# Substitutions in a minibinder against an IS200/IS605 family transposase

The target is an IS200/IS605 family transposase from Chloroflexota.

Target sequence: MRRNCMTFWRCYYHLVWATKNRAPLISPQIETVVIHAIKEKSVKLESPIIAINTVSDHIHVAVSIPPKLAVSEWARNVKGYSTHEVNAMFPDLPSPFYWQNGFAVLSFGLKTLGYVSDYVNRQKEHHANQTTEDYLEIIDEPR

Starting binder: QPPTFNQLVNRFMALGAKTAAENGNDEELGWLAYEAVKKLYKMKDPEERYAKLLRAYELLKAGKVEEFKAALRAII

The two are predicted to dock like this:
């Protein structure tokens, strides 16, 4: 009997996407809901999150996505679910919470996993100290 | 004047996020707060859900983190 489940999930991705119009919508309480909603949905997509962090207007995710699931499908699912959960939790926001369309993605290998994870975990520090990496921050959103 | 339920949720989640960060990024606290509020929104009795949320919020304001977590587990 052949075990098709022997494939290791070694497809690692660093994804970045912004709030609609890069509005600074992500307060600490909204961040809590966003992170937990994305983690919850990603578990159901068999996609272990390695690191996740927000700043006021965008999010970074390092995630392992199985080869059978398109990255765009993963992104659509977690963006849609997190939007729903934020708006359900905070129905009195001055305007509904939305993500901008699209996302940036870079694949990375096992050798760089520690570096990418650390970079994602320190996002608030990197943005405060202006130590971000340009190629890890590119979100091509027309204004 | 006392806050509405939605206003109290916002204050509760804000204090929860702050407390979790101050306690070494206590992910369990964040998860419990999120799951408890989801459960409270599904409760049919508005006075009961308000009282439960307020009681948990007051425990957190008092710095009684373990009692707070226990109260949230009882809601979930």
């Amino acid at each position: 009997m052949r075990r098709n489940c022997m494939t290791f999930w070694r497809c690692y991705y660093h994804l970045v996407w912004a709030t609609k119009n890069r509005a600074p919508l992500i307060s600490p309480q909204i961040e809590t809901v966003v992170i937990h909603a994305i983690k919850e949905k990603s578990v159901k997509l068999e996609s272990p999150i390695i690191a996740i962090n927000t700043v006021s207007d965008h999010i970074h995710v390092a995630v392992s996505i199985p080869p059978k699931l398109a990255v765009s499908e993963w992104a659509r699912n977690v963006k849609g679910y997190s939007t729903h959960e934020v708006n359900a939790m905070f129905p009195d926001l001055p305007s509904p919470f939305y993500w901008q369309n699209g996302f940036a993605v870079l694949s990375f290998g096992l050798k760089t996993l520690g570096y990418v994870s650390d970079y994602v975990n320190r996002q608030k520090e990197h943005h405060a100290n202006q130590t971000t990496e340009d190629y890890l921050e590119i979100i091509d959103e027309p204004r | 004047q006392p806050p509405t339920f939605n206003q109290l949720v916002n204050r509760f989640m804000a204090l929860g996020a702050k407390t979790a960060a101050e306690n070494g990024n206590d992910e369990e606290l964040g998860w419990l707060a999120y799951e408890a509020v989801k459960k409270l929104y599904k409760m049919k009795d508005p006075e009961e859900r308000y009282a439960k949320l307020l009681r948990a919020y007051e425990l957190l304001k008092a710095g009684k983190v373990e009692e707070f977590k226990a109260a949230l587990r009882a809601i979930i």

All structures and outcomes here are computed predictions, and none is a laboratory measurement.

## M13->R

Binder M13, in helix 1, packs against target T32 and F90. With arginine there, the variant ranks far below the starting design, which remains the baseline. No reliable binding mode emerges, plausibly because a charged group suits this largely nonpolar patch poorly.

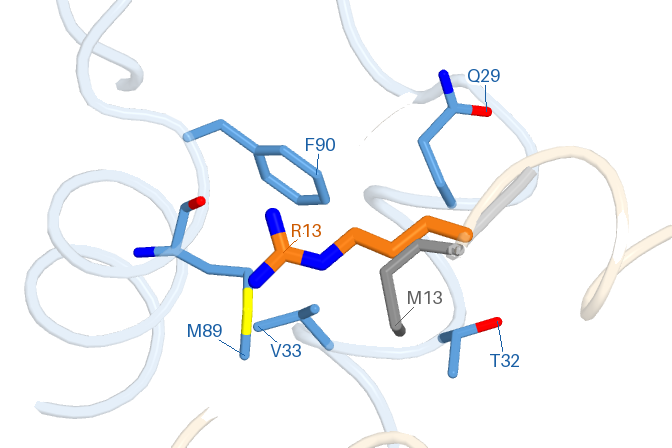
M13->R on the baseline pose near target Q29, T32, V33, M89 and F90, with the old side chain gray, the new one orange and target residues blue. The close-ups each come from a single predicted structure, whose polar contacts are dashed; some don't hold up in repeat predictions, and the text doesn't count them.

## K38->P

In helix 2, binder K38 forms salt bridges with target E40 and E85. Proline makes predicted binding much weaker and leaves the binder's placement uncertain. It removes the positive charge and probably distorts the helix as well.

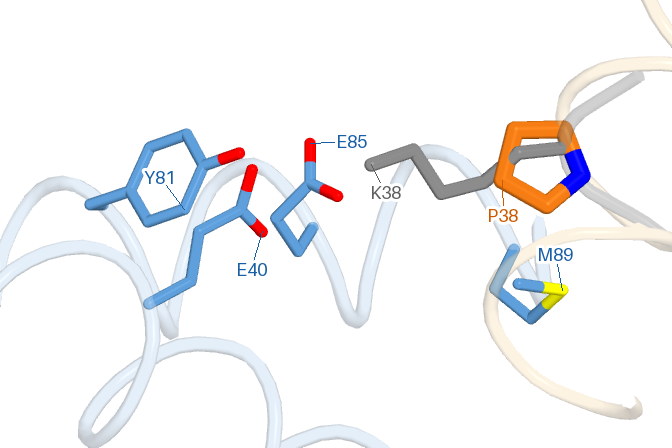
K38->P on the baseline pose, with target E40, Y81, E85 and M89.

## M13->T

Threonine replaces the binder methionine that rests on target T32 and F90. The modelled interaction gets far weaker, with no dependable pose. A short, branched, polar side chain probably cannot fill the same space.

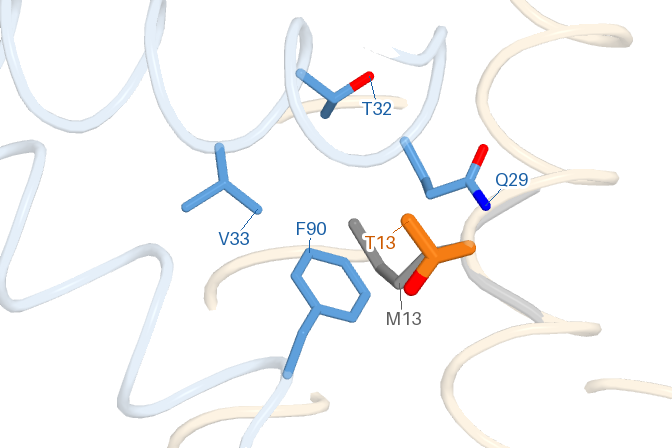
M13->T on the baseline pose, with target Q29, T32, V33 and F90.

## Q7->E

Binder Q7, in helix 1, has no consistent contact with the target. The glutamate variant ranks far higher and becomes the baseline. E7 has no consistent contact either, but binder M13 now also packs on target M89, and binder A14 on target Q29. The effect seems indirect, and the contacts do not reveal its cause.

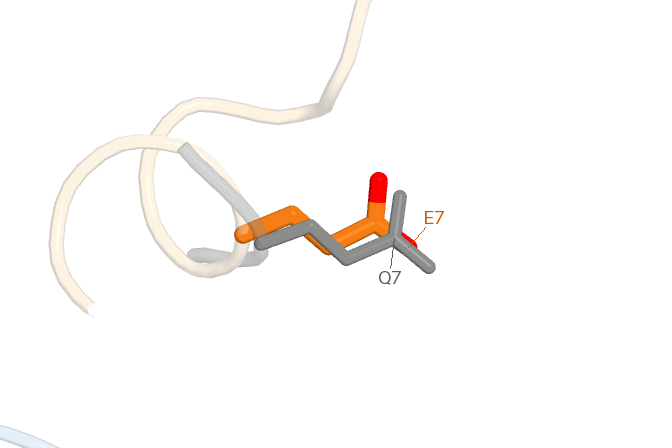
Q7->E, with no target residue close enough to be drawn.

## M13->S

Binder M13 now lies against target T32, M89 and F90. Predicted binding is much weaker with serine. The binder adopts another pose, in which S13 touches target V105, L106 and S107 and makes a backbone hydrogen bond to S107. Losing methionine's nonpolar bulk likely undermines the original arrangement.

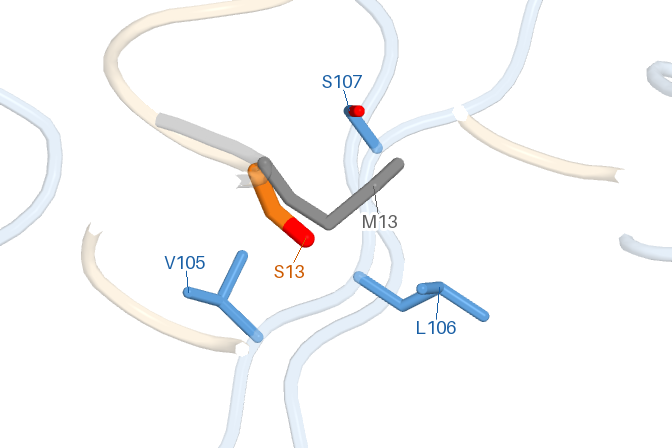
M13->S, with the old binder laid onto the new pose beside target V105, L106 and S107.

## K38->L

Leucine takes the place of the binder lysine paired with target E40 and E85. The variant ranks far lower and has no well-defined pose. Since leucine is comfortable in helices, the result points to the lost salt bridges, a loss shared with proline.

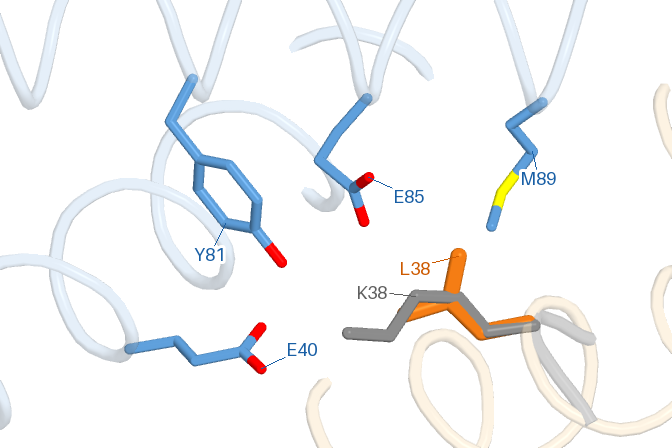
K38->L on the baseline pose, with target E40, Y81, E85 and M89.

## V9->E

Binder V9, in helix 1, packs on target F90. Glutamate weakens the modelled interaction greatly. The pose changes, and E9 packs and forms a salt bridge with target K39. A carboxylate is probably unwelcome beside F90, and the new ion pair does not compensate.

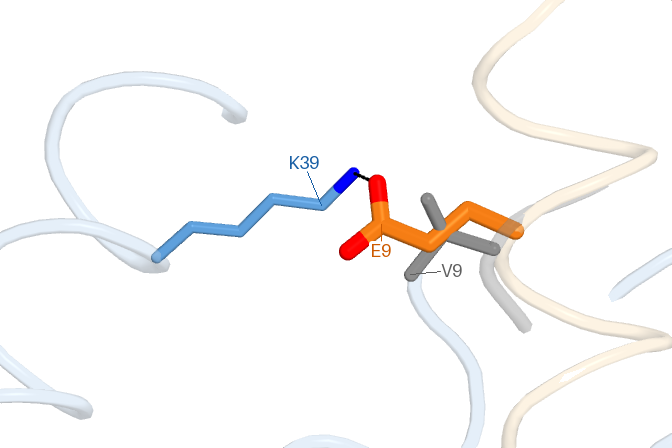
V9->E, with the old binder laid onto the new pose beside target K39.

## A14->V

Binder A14 sits in helix 1 against target Q29. With valine, predicted binding drops sharply and no convincing pose is found. Branching close to the backbone may crowd this spot or destabilize the helix.

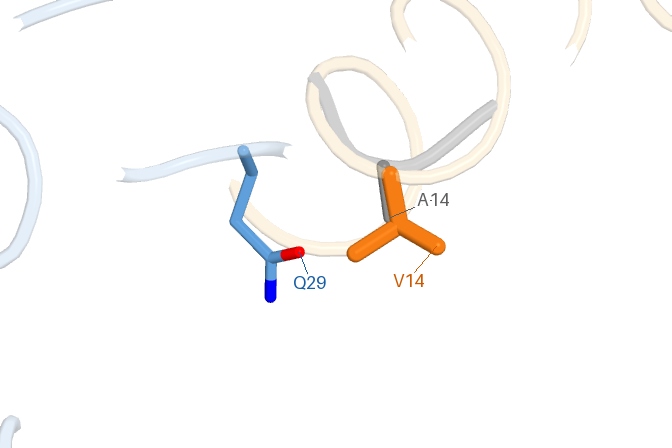
A14->V on the baseline pose, with target Q29.

## Y34->G

From helix 2, binder Y34 packs on target V33, H36, A37 and M89 and hydrogen-bonds to E40 and E85. The glycine variant ranks far below the baseline. Its position on the target is unresolved, likely because both the ring's packing and the hydroxyl's bonds disappear.

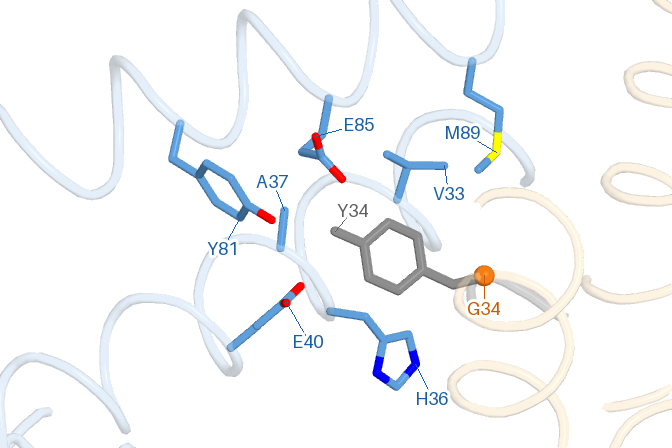
Y34->G on the baseline pose, with target V33, H36, A37, E40, Y81, E85 and M89.

## M13->Y

Tyrosine is substituted for binder M13, which contacts target T32, M89 and F90. The modelled interaction becomes much weaker. Yet Y13 keeps those partners and adds target Q29 and V33, while binder K38 gains packing on target M89. The contacts alone do not explain the decline; a rigid ring may fit less well than flexible methionine.

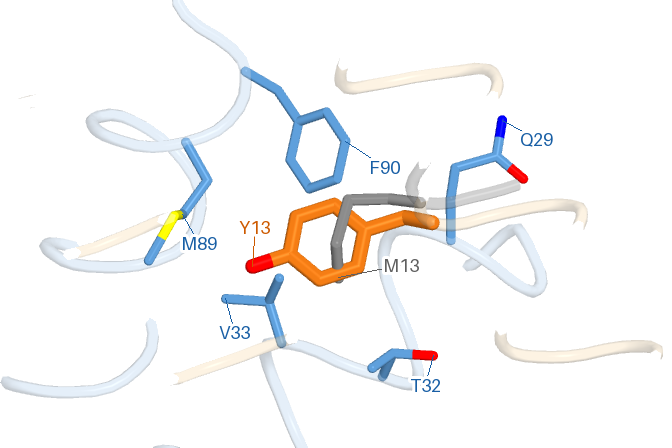
M13->Y with target Q29, T32, V33, M89 and F90.

## G30->D

Binder G30, in helix 2, only grazes target T32 and H36. Aspartate ranks lower, and the baseline stays. D30 packs on target T32 and binder N6 gains contact with target D92, but binder W31 loses its backbone hydrogen bond to target H36, and binder Y34 its packing on target A37. The added side chain may push helix 2 away.

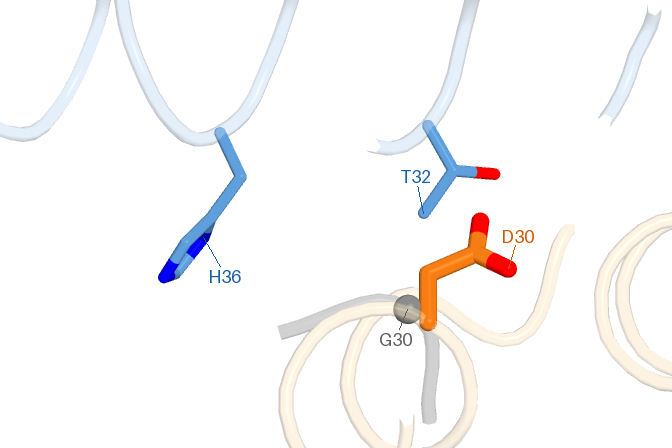
G30->D with target T32 and H36.

## E35->Q

Binder E35, in helix 2, lies near the like-charged target E40. Predicted binding is stronger with glutamine, which joins Q7->E in the baseline. Q35 hydrogen-bonds to target E40, and binder N6 gains packing on target D92. The neutral amide likely replaces a repulsion with an attraction while keeping nearly the same shape.

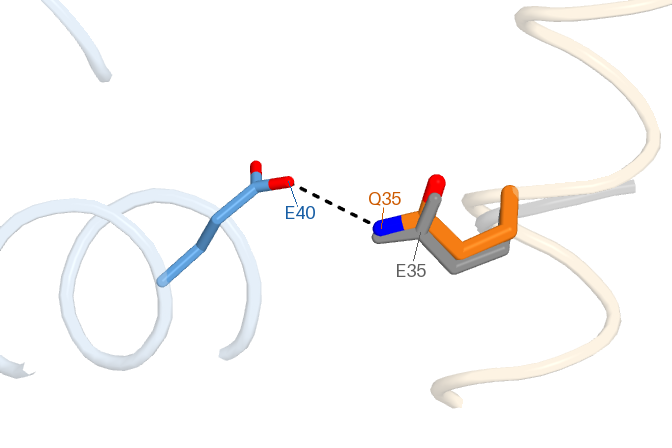
E35->Q with target E40.

## Y34->K

In this baseline, binder Y34 packs on target V33, H36, A37, E85 and M89, with hydrogen bonds to E40 and E85. Lysine leaves the modelled interaction far weaker. In an altered pose, K34 forms salt bridges with target E40 and E85 and a hydrogen bond to Y81. Complementary charge apparently cannot replace the ring's broad packing.

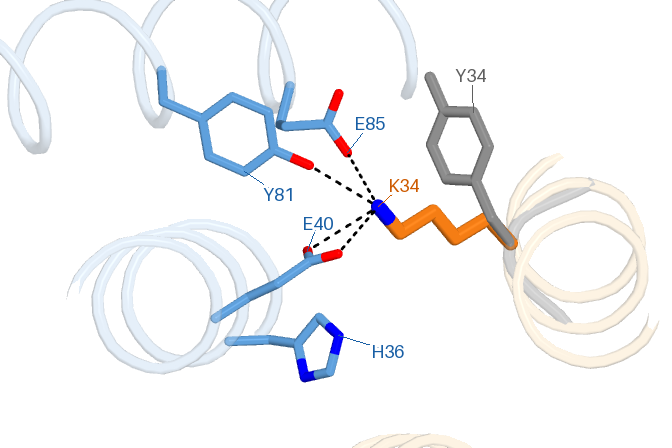
Y34->K, with the old binder laid onto the new pose beside target H36, E40, Y81 and E85.

## Y41->H

Binder Y41, in helix 2, packs on target M89 and hydrogen-bonds to its backbone. The histidine variant ranks about level and is not carried forward. H41 preserves both interactions, although binder N10 loses its packing on target F90. A smaller ring that can donate a hydrogen bond seems sufficient.

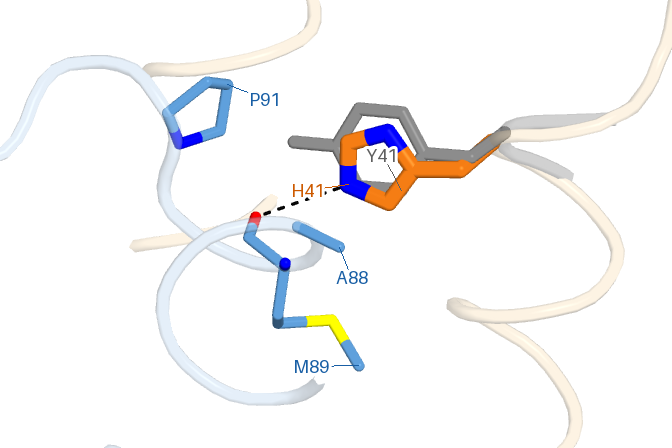
Y41->H with target A88, M89 and P91.

## N6->F

Binder N6, in helix 1, packs on target loop residues P91 and D92 and hydrogen-bonds to D92. Phenylalanine leaves predicted binding essentially unchanged, so the baseline retains asparagine. F6 touches only P91, suggesting that the bond to D92 is dispensable or that ring packing offsets its loss.

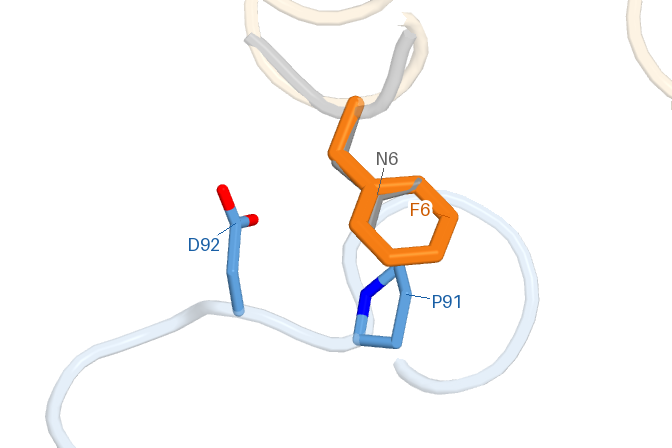
N6->F with target P91 and D92.

## E27->F

Binder E27, in helix 2, forms a salt bridge with target K39. The modelled interaction is about as strong with phenylalanine, which is not adopted. F27 packs on target H36 and K39, perhaps trading the ion pair for packing of similar value.

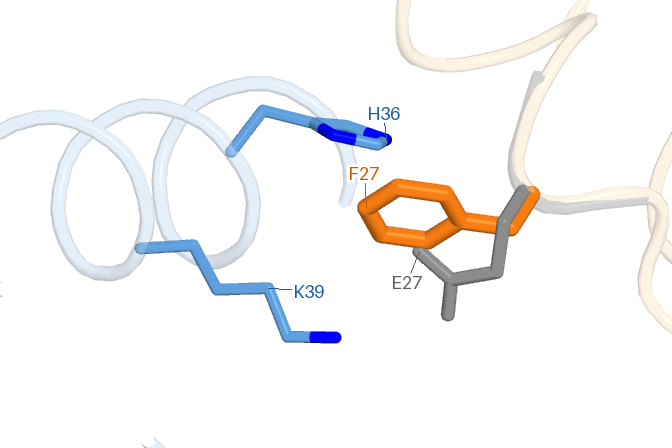
E27->F with target H36 and K39.

## A14->Q

Glutamine replaces binder A14, the neighbor of target Q29. The ranking hardly moves, and alanine is kept. Q14 also packs on Q29, so the penalty with valine probably reflects branching near the backbone more than size.

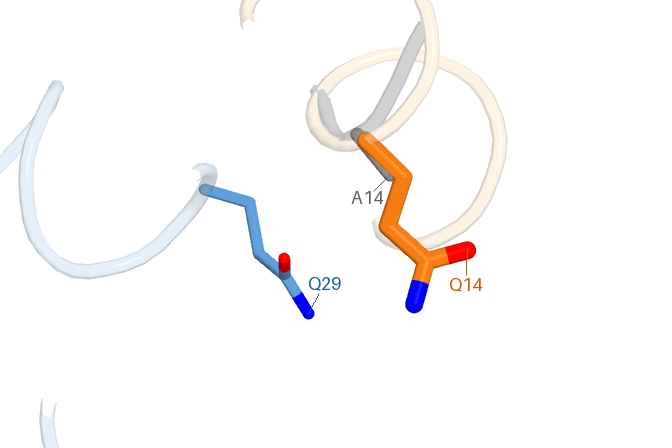
A14->Q with target Q29.

## The final design and the target's preferences

The best design carries Q7->E/E35->Q. It ranks far above the start, and its interface is predicted with confidence.

Final binder: QPPTFNELVNRFMALGAKTAAENGNDEELGWLAYQAVKKLYKMKDPEERYAKLLRAYELLKAGKVEEFKAALRAII

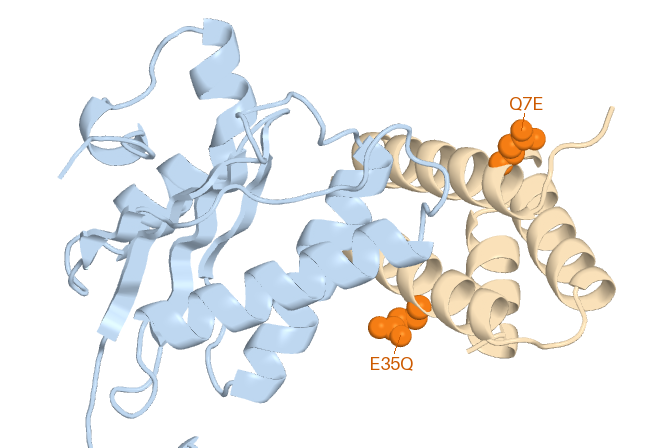
The final complex, with the target pale blue, the binder pale orange and side chains that differ from the start as orange spheres.

The predictions favor a binder that covers the target's nonpolar patch around M89 and F90 while complementing the acidic E40 and E85. On binder helix 1, this means a nonpolar residue such as valine at position 9 and methionine at 13, where shorter polar, charged and aromatic replacements all rank far lower. On helix 2, it means tyrosine at 34 for packing and hydrogen bonding, lysine at 38 for salt bridges, and neutral glutamine at 35 beside target E40. Glutamate at binder position 7 is also favored, though it makes no steady contact.

Other binder positions allow some choice: asparagine or phenylalanine at 6, alanine or glutamine at 14, glutamate or phenylalanine at 27, and tyrosine or histidine at 41. The predictions disfavor acidic residues at 9 and 35, branched valine at 14, aspartate in place of glycine at 30, and removal of the ring at 34 or the charge at 38. Extra contacts or new salt bridges do not by themselves raise the ranking, and every variant that loses the original pose ranks far lower.